The target is the SH3 domain-containing protein of the histone acetyltransferase Rv0428c-like type, from Actinomycetes.

Target sequence: MTAPVRLLQSLPQGTRVVVRYRIGGQLTDALGDLIALDTDSCTVRTRRGDTVVPLTDVTAAKPVPPAPPRRAPRAL

Starting nanobody binder, numbered sequentially along the chain: QVQLVESGGGLVQAGGSLRLSCAASGFTSDDYATYWYRQAPGKEREWVAAINWDGDFIRYADSVKGRFTISRDNAKNTVYLQMNSLKPEDTAVYYCNVLEISSDYSTKDYWGQGTQVTVSA

Predicted complex (target, then binder):
Amino acid sequence: MTAPVRLLQSLPQGTRVVVRYRIGGQLTDALGDLIALDTDSCTVRTRRGDTVVPLTDVTAAKPVPPAPPRRAPRAL
Amino acid sequence: QVQLVESGGGLVQAGGSLRLSCAASGFTSDDYATYWYRQAPGKEREWVAAINWDGDFIRYADSVKGRFTISRDNAKNTVYLQMNSLKPEDTAVYYCNVLEISSDYSTKDYWGQGTQVTVSA
């Protein structure tokens, strides 16, 4: 078990994270909410949809603060 | 251009304290977080602590909770790591890291050069 996988296991479900992983020889980031963590994979809910990342492809992970609150919409 | 400069490392005896500083410049976004990482010889680089730009999101690795405190001074654009009750296993190069998140959810990751912390028994 690698250090980034241990970090992910320590986080509450729903924590905003960035997960860096290998795909096709390239490194890519998934930014979003950590909604699932299995023995073999994690799922990050990004703004483009859910990304399932095999834990063996994860090279880095960190918790990320929630996005700053937006201004309230104007009434009516 | 983002630049990160760590300082404050050194040699200290077990039970002692050090304060690390990370001076940062060149950010273009308000959606960023600053992190401390460390890497001991022969080990993976590991996350230590995180703080967001306004200081209301603070997280620690379990191994340092209660001993280390992350804080920021936005007037100086500087993040601090106060390390108390230091142990020999805290010996590592400590790195400042900033994750900047753009409005399109793309990410940029910035690293300092590191500062050595050595804790003698």

All structures and binding effects here are computed predictions that only experiments could confirm.

## Variant 1: Phe57Trp

Problem: What does Phe57Trp, a larger aromatic ring in the binder's CDR2, do?

Solution: Computed binding goes up. Phe57 lies against target Val64, Pro65 and Pro66, and tryptophan keeps these contacts while reaching Pro63. Its broader face probably covers this proline-rich stretch better. Binder Glu44 also gains contact with target Thr2. This variant becomes the template, the best design so far, on which new variants are built and judged.

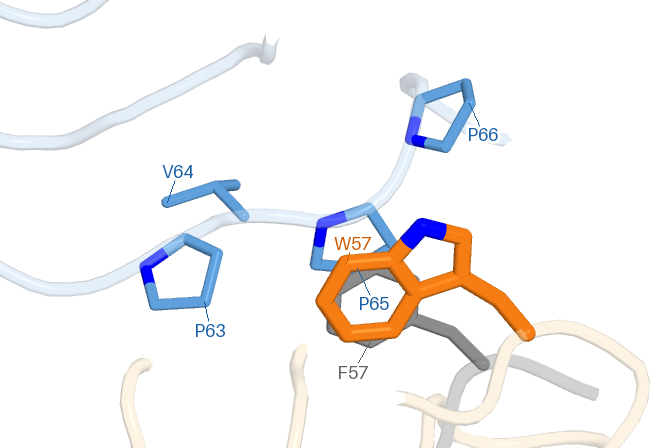
Phe57Trp beside target Pro63 to Pro66, with the old side chain gray, the new one orange and target residues blue. Only one of the repeated predictions is pictured each time, with dashes for its possible hydrogen bonds; the description keeps to bonds found in a majority of the models.

## Variant 2: Asn52Tyr and Ile101Leu

Problem: How does the template respond to Asn52Tyr in CDR2 with Ile101Leu in CDR3?

Solution: Its computed binding goes down. Tyr52 touches target Pro65 as asparagine does, but residue 101 moves from target Leu31 to Pro65, and binder Thr107 picks up Leu31. Binder Asp31, Tyr35 and Leu99 lose packing against target Pro68, Pro63 and Lys62, respectively. The rearranged surface seems to fit less well, though neither substitution is isolated. Both are dropped.

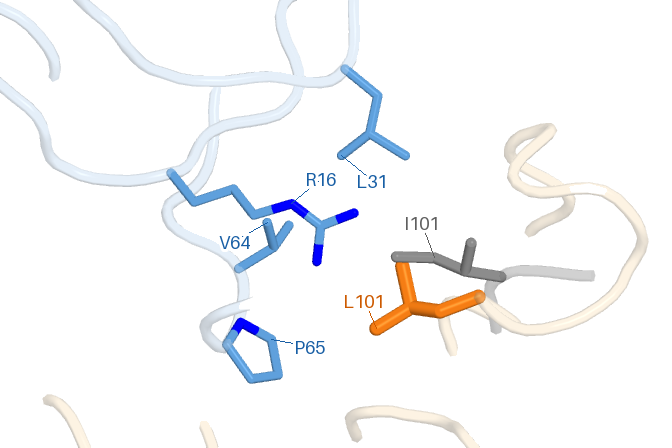
Ile101Leu with target Arg16, Leu31, Val64 and Pro65.

## Variant 3: Asp31Tyr

Problem: What follows when Asp31Tyr trades an acid for an aromatic ring in CDR1?

Solution: Computed binding stays about level. Tyrosine, like aspartate, rests against target Pro68. Binder Trp53 gains packing with target Pro65 and Pro68, while binder Tyr35 and Leu99 lose theirs with target Pro63 and Lys62, so gains and losses may cancel. The template keeps Asp31.

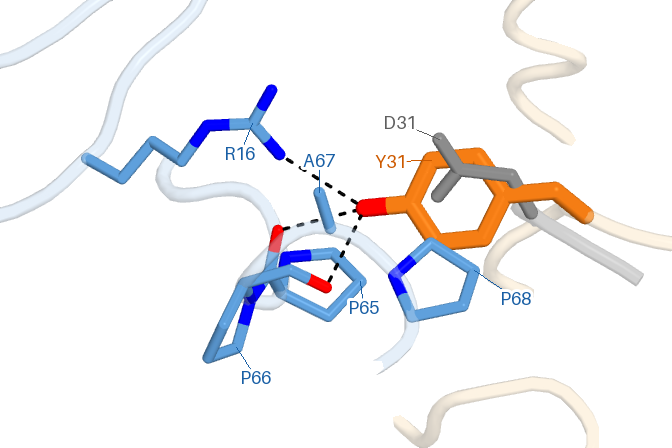
Asp31Tyr with target Arg16 and Pro65 to Pro68.

## Variant 4: Trp53Asp and Trp57Phe

Problem: What if both CDR2 tryptophans are replaced, through Trp53Asp and Trp57Phe?

Solution: The pair sends computed binding down. Asp53 loses the tryptophan's glancing contact with target Pro68, and Phe57 falls short of target Pro63. Binder Glu44 also leaves target Thr2. A new salt bridge between binder Asp31 and target Arg16 apparently cannot offset the lost packing, and the template stands.

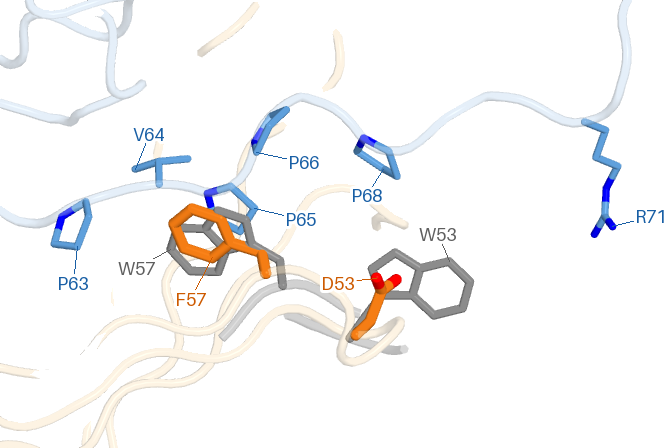
Trp57Phe and Trp53Asp with target Pro63 to Pro66, Pro68 and Arg71.

## Variant 5: Asp30Leu and Trp53Arg

Problem: How do Asp30Leu in CDR1 and Trp53Arg in CDR2 fare together?

Solution: With both in place, computed binding goes up. Leu30 grazes target Pro68, whereas Asp30 has no lasting contact. Position 53 does the reverse, as arginine gives up the tryptophan's light touch on Pro68 and finds no stable partner. These marginal contacts do not explain the gain. Both substitutions enter the template.

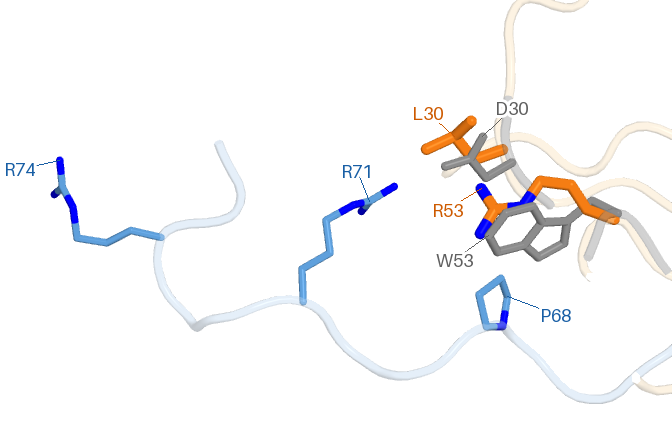
Asp30Leu and Trp53Arg with target Pro68, Arg71 and Arg74.

## Variant 6: Tyr35Gln and Asp109Pro

Problem: What is the effect of Tyr35Gln in CDR1 combined with Asp109Pro in CDR3?

Solution: Computed binding goes down sharply. In the template, Tyr35 lies along target Lys62 and hydrogen-bonds to the backbone of Pro63, while binder Asp109 forms salt bridges with target Arg20 and Lys62. The variant cannot be placed reliably, so its contacts are unknown. Losing both ring and charge plausibly undoes the hold on Lys62, and proline may also distort the loop. Neither is kept.

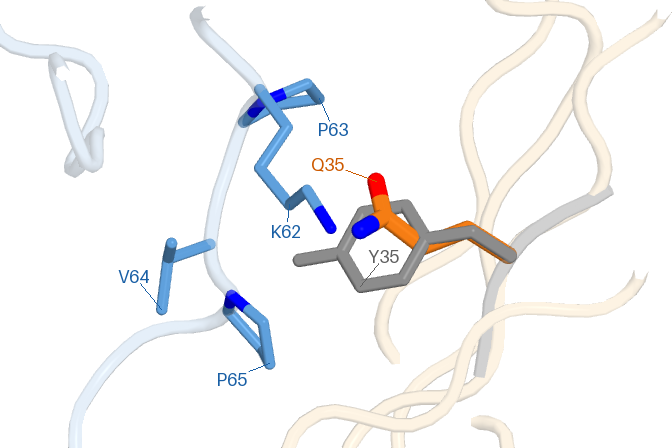
Tyr35Gln, overlaid on the template's pose, with target Lys62 to Pro65.

## Variant 7: Asp31Tyr

Problem: What does Asp31Tyr do now that the template carries Leu30 and Arg53?

Solution: There is no clear change in computed binding. Asp31 contacts target Pro68, whereas Tyr31 settles on nothing in the target. This suggests that the aspartate's contact is worth little here. The template is unchanged.

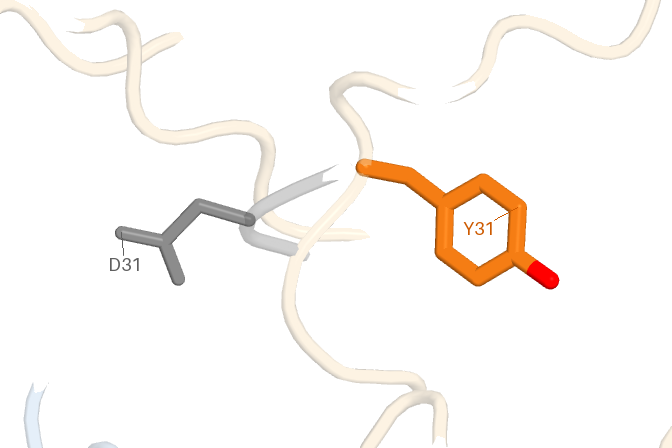
Asp31Tyr, with the template overlaid on the variant's pose and no target residue near enough to draw.

## Variant 8: Tyr35Val and Asp109Ile

Problem: How does the binder take to the branched, nonpolar substitutions Tyr35Val and Asp109Ile?

Solution: Computed binding goes far down, and no dependable pose emerges. Valine lacks the hydroxyl that Tyr35 can offer the backbone of target Pro63, and isoleucine has no charge to pair with target Arg20 and Lys62. Together with variant 6, this suggests that at least one original side chain is essential. Both stay in the template.

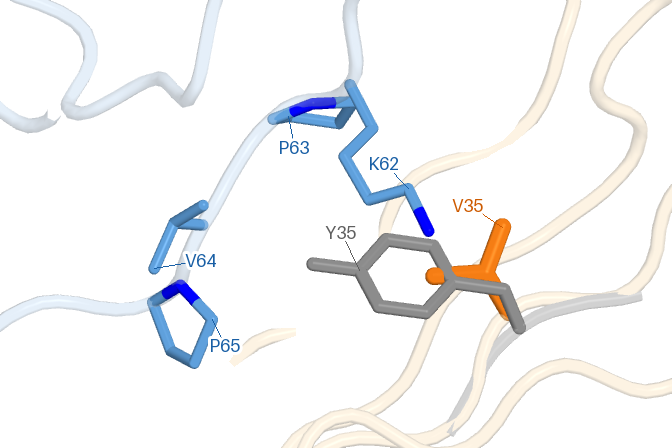
Tyr35Val, superimposed on the template's pose, with target Lys62 to Pro65.

## Variant 9: Ile101Thr

Problem: What happens when Ile101Thr puts a smaller, polar side chain in CDR3?

Solution: This takes computed binding down. Isoleucine sits against target Leu31, which threonine only brushes. A leucine offers nothing for a hydroxyl to bond with, so reduced hydrophobic contact is the likely cost. Ile101 is retained.

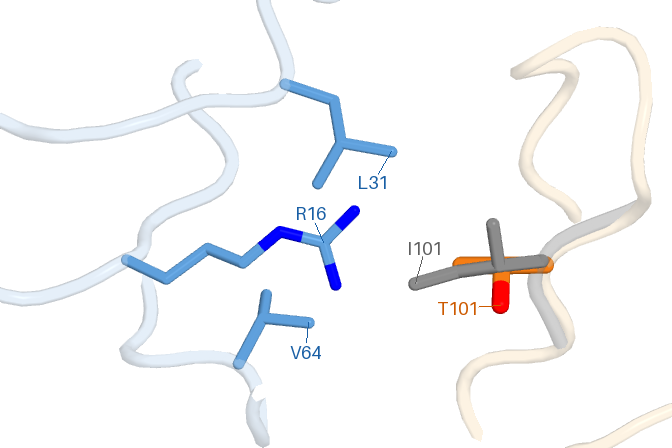
Ile101Thr with target Arg16, Leu31 and Val64.

## Variant 10: Trp57Phe

Problem: What does Trp57Phe do on its own?

Solution: Computed binding goes down. Phenylalanine still covers target Val64, Pro65 and Pro66 but misses Pro63. This mirrors variant 1 and supports the idea that the larger ring helps through its reach. The template keeps Trp57.

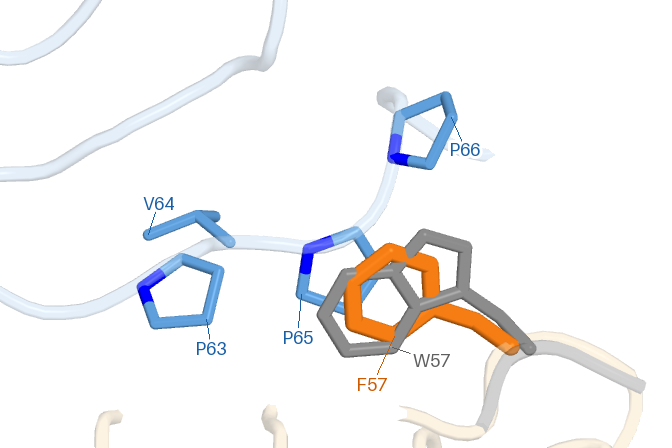
Trp57Phe alongside target Pro63 to Pro66.

## Variant 11: Asn97Leu

Problem: At the base of CDR3, how does the similarly sized but nonpolar substitution Asn97Leu fare?

Solution: With leucine, computed binding goes down. Asn97 hydrogen-bonds to target Lys62, whereas leucine merely leans on it, and binder Tyr37 loses its contact with that lysine. The charged tip of Lys62 probably needs a polar partner here. Leucine is not adopted.

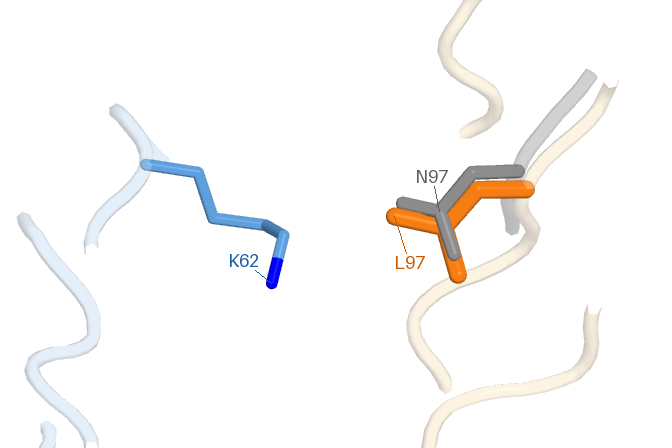
Asn97Leu next to target Lys62.

## Variant 12: Asn97Gly

Problem: What if Asn97Gly removes that side chain altogether?

Solution: Again computed binding goes down. Glycine has no persistent contact with the target, and binder Tyr37 once more parts from target Lys62. Since two very different replacements share these losses, the asparagine's hydrogen bond may hold the lysine against Tyr37. Asn97 remains.

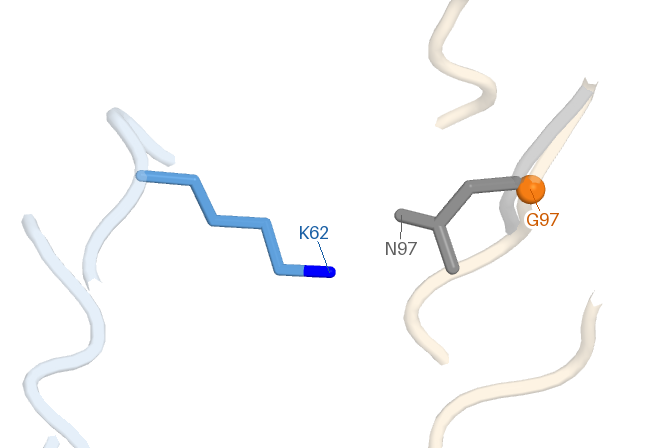
Asn97Gly next to target Lys62.

## Variant 13: Leu30Asp and Tyr105Glu

Problem: What comes of adding two acids, Leu30Asp in CDR1 and Tyr105Glu in CDR3?

Solution: Together they move computed binding up. The restored Asp30 skims target Pro68, as leucine does, and also Arg71. Glu105 keeps the tyrosine's packing against target Leu31 and Arg47. Both acids lie near target arginines, so better charge complementarity is plausible, although no new salt bridge appears and neither substitution can take sole credit. Both join the template.

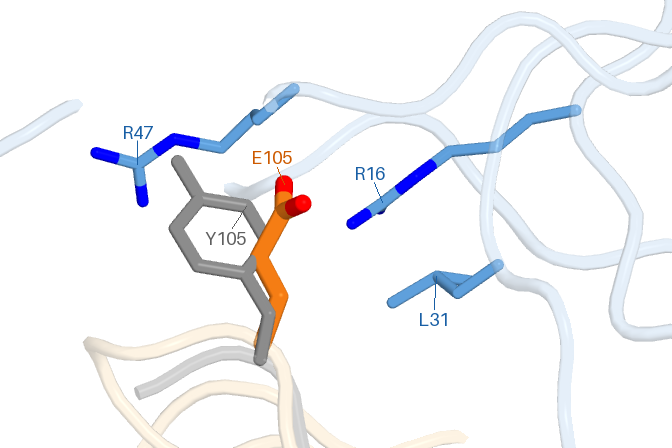
Tyr105Glu with target Arg16, Leu31 and Arg47.

## Variant 14: Leu99Lys

Problem: What does a positive charge in CDR3 do, introduced by Leu99Lys?

Solution: Computed binding goes down steeply. Leu99 makes a nonpolar contact with target Val64, while the lysine variant yields no trustworthy pose. A likely cause is the cost of burying a charge among target Val18 and Val64, near the like charge of Lys62. The template retains Leu99.

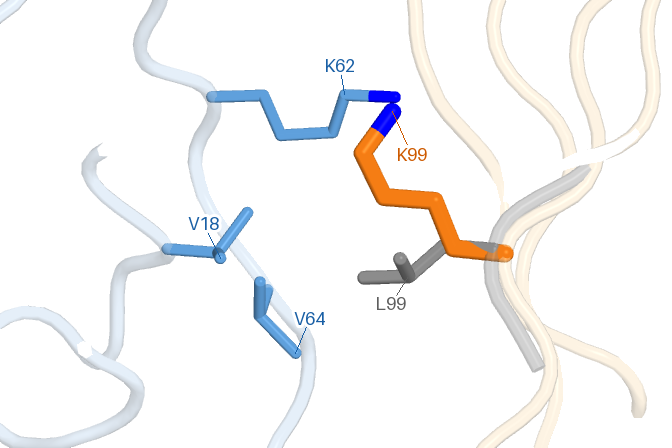
Leu99Lys, placed on the template's pose, with target Val18, Lys62 and Val64.

## Variant 15: Asp31Leu and Trp57Val

Problem: How do the aliphatic substitutions Asp31Leu and Trp57Val affect the design?

Solution: They bring computed binding down by a large margin. Leu31 loses the aspartate's contact with target Pro68. Val57 keeps target Pro65 and Pro66 but gives up Pro63 and Val64, although binder Arg59 now meets Pro63. The shrunken cover at position 57 fits the trend seen with phenylalanine, but Leu31 may contribute too. Both are discarded.

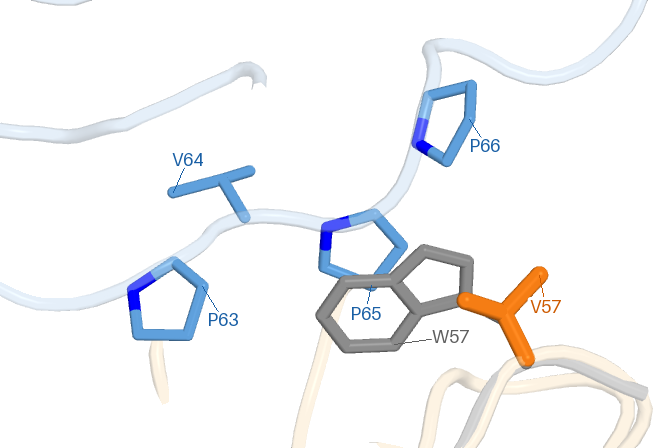
Trp57Val alongside target Pro63 to Pro66.

## Variant 16: Thr107Val

Problem: What results when Thr107Val exchanges a hydroxyl for a methyl group in CDR3?

Solution: Computed binding holds roughly steady. The threonine's hydrogen bond to target Asp29 gives way to packing against Val18 and Asp29, and binder Leu99 shifts from target Val64 to Lys62. The new packing may repay the lost bond. Thr107 stays.

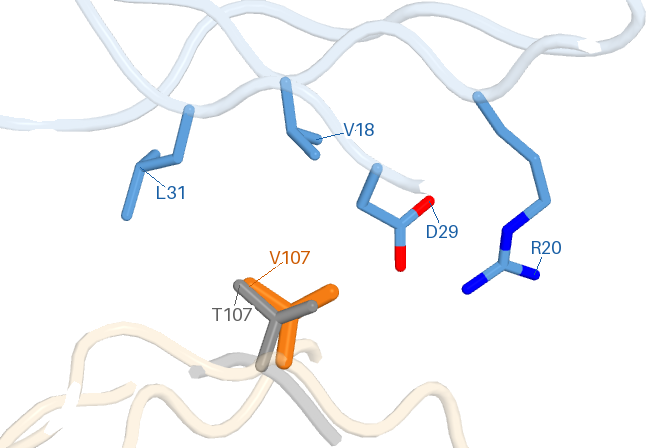
Thr107Val with target Val18, Arg20, Asp29 and Leu31.

## Variant 17: Asp31Tyr

Problem: What does Asp31Tyr do in a template carrying Asp30, Arg53 and Glu105?

Solution: Here computed binding goes up. Where aspartate touches only target Pro68, tyrosine lies along Pro65 to Pro68 and hydrogen-bonds to Arg16 and the backbone of Pro65 and Ala67. Binder Glu105 gains a salt bridge with target Arg16, while binder Leu99 leaves target Val64. The same substitution is neutral in variants 3 and 7, which lack Glu105, so Tyr31 and Glu105 may cooperate around the arginine. Tyr31 is carried forward.

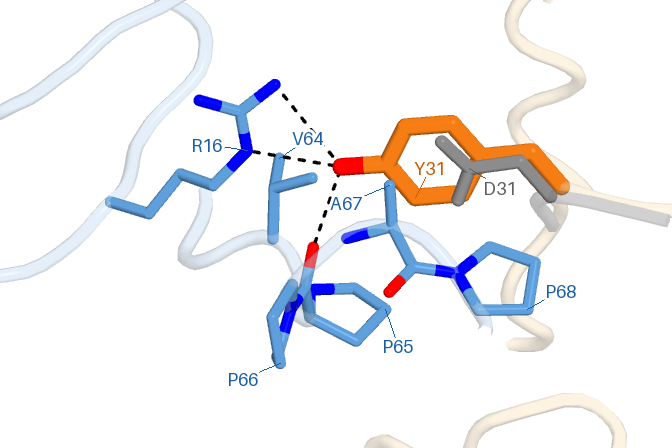
Asp31Tyr with target Arg16 and Val64 to Pro68.

## Variant 18: Tyr31Val and Asp109Gln

Problem: What is the result of pairing Tyr31Val with Asp109Gln?

Solution: Computed binding goes a long way down. Val31 keeps none of the tyrosine's contacts, though binder Tyr32 steps in, touching target Val64 and hydrogen-bonding to Arg16 and the Pro65 backbone. Gln109 replaces the salt bridges to target Arg20 and Lys62 with hydrogen bonds to Asp29 and Lys62. These replacements appear inadequate, but the cost of each substitution cannot be separated. Neither is kept.

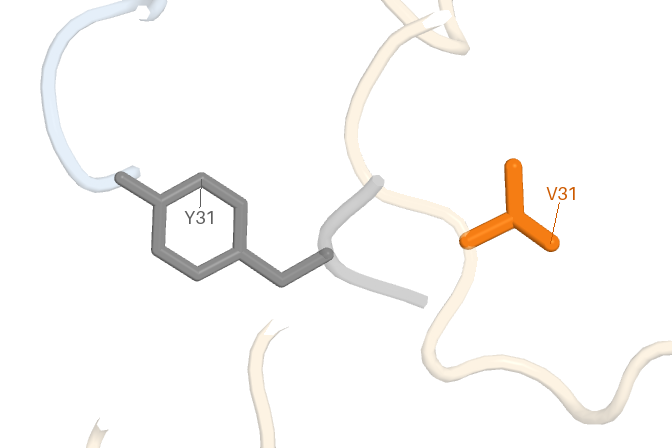
Tyr31Val, with the template overlaid on the variant's pose and no target residue within drawing range.

## What the predictions favor

The best design is variant 17, with computed binding far above that of the starting nanobody. It carries Asp31Tyr, Trp53Arg, Phe57Trp and Tyr105Glu.

Final sequence: QVQLVESGGGLVQAGGSLRLSCAASGFTSDYYATYWYRQAPGKEREWVAAINRDGDWIRYADSVKGRFTISRDNAKNTVYLQMNSLKPEDTAVYYCNVLEISSDESTKDYWGQGTQVTVSA

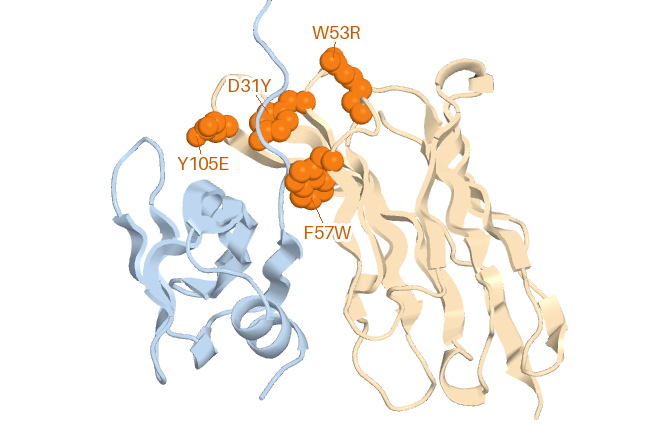
The final complex, with the target pale blue, the binder pale orange and side chains that differ from the start as orange spheres.

Along the target's proline-rich stretch from Pro63 to Pro68, the predictions favor large aromatic side chains. Tryptophan at binder position 57 covers more of it than phenylalanine or valine. Tyrosine at position 31 adds packing and hydrogen bonds, but helps only in the template that also has Glu105. Binder Ala33, Trp47, Asn52 and Arg53 line the same stretch, while framework Glu44 meets target Thr2, Ala3 and Arg6.

Around the target's basic residues, the predictions favor acids and hydrogen-bonding groups. Target Lys62 is held by the rings of binder Tyr35 and Tyr37, the amide of Asn97 and the charge of Asp109, which also pairs with target Arg20. In the final model, binder Glu105 forms salt bridges with target Arg16 and Arg47. Nonpolar side chains suit binder positions 99 and 101, where leucine meets target Val18 and isoleucine meets target Leu31. Position 107 accepts threonine or valine.

The changes to avoid, by these predictions, are a smaller side chain at binder position 57, loss of the hydrogen bond at 97, lysine at 99 and threonine at 101. Every variant that replaces Tyr35 or Asp109 shows a large fall in computed binding, so both are best kept, although neither is tested alone.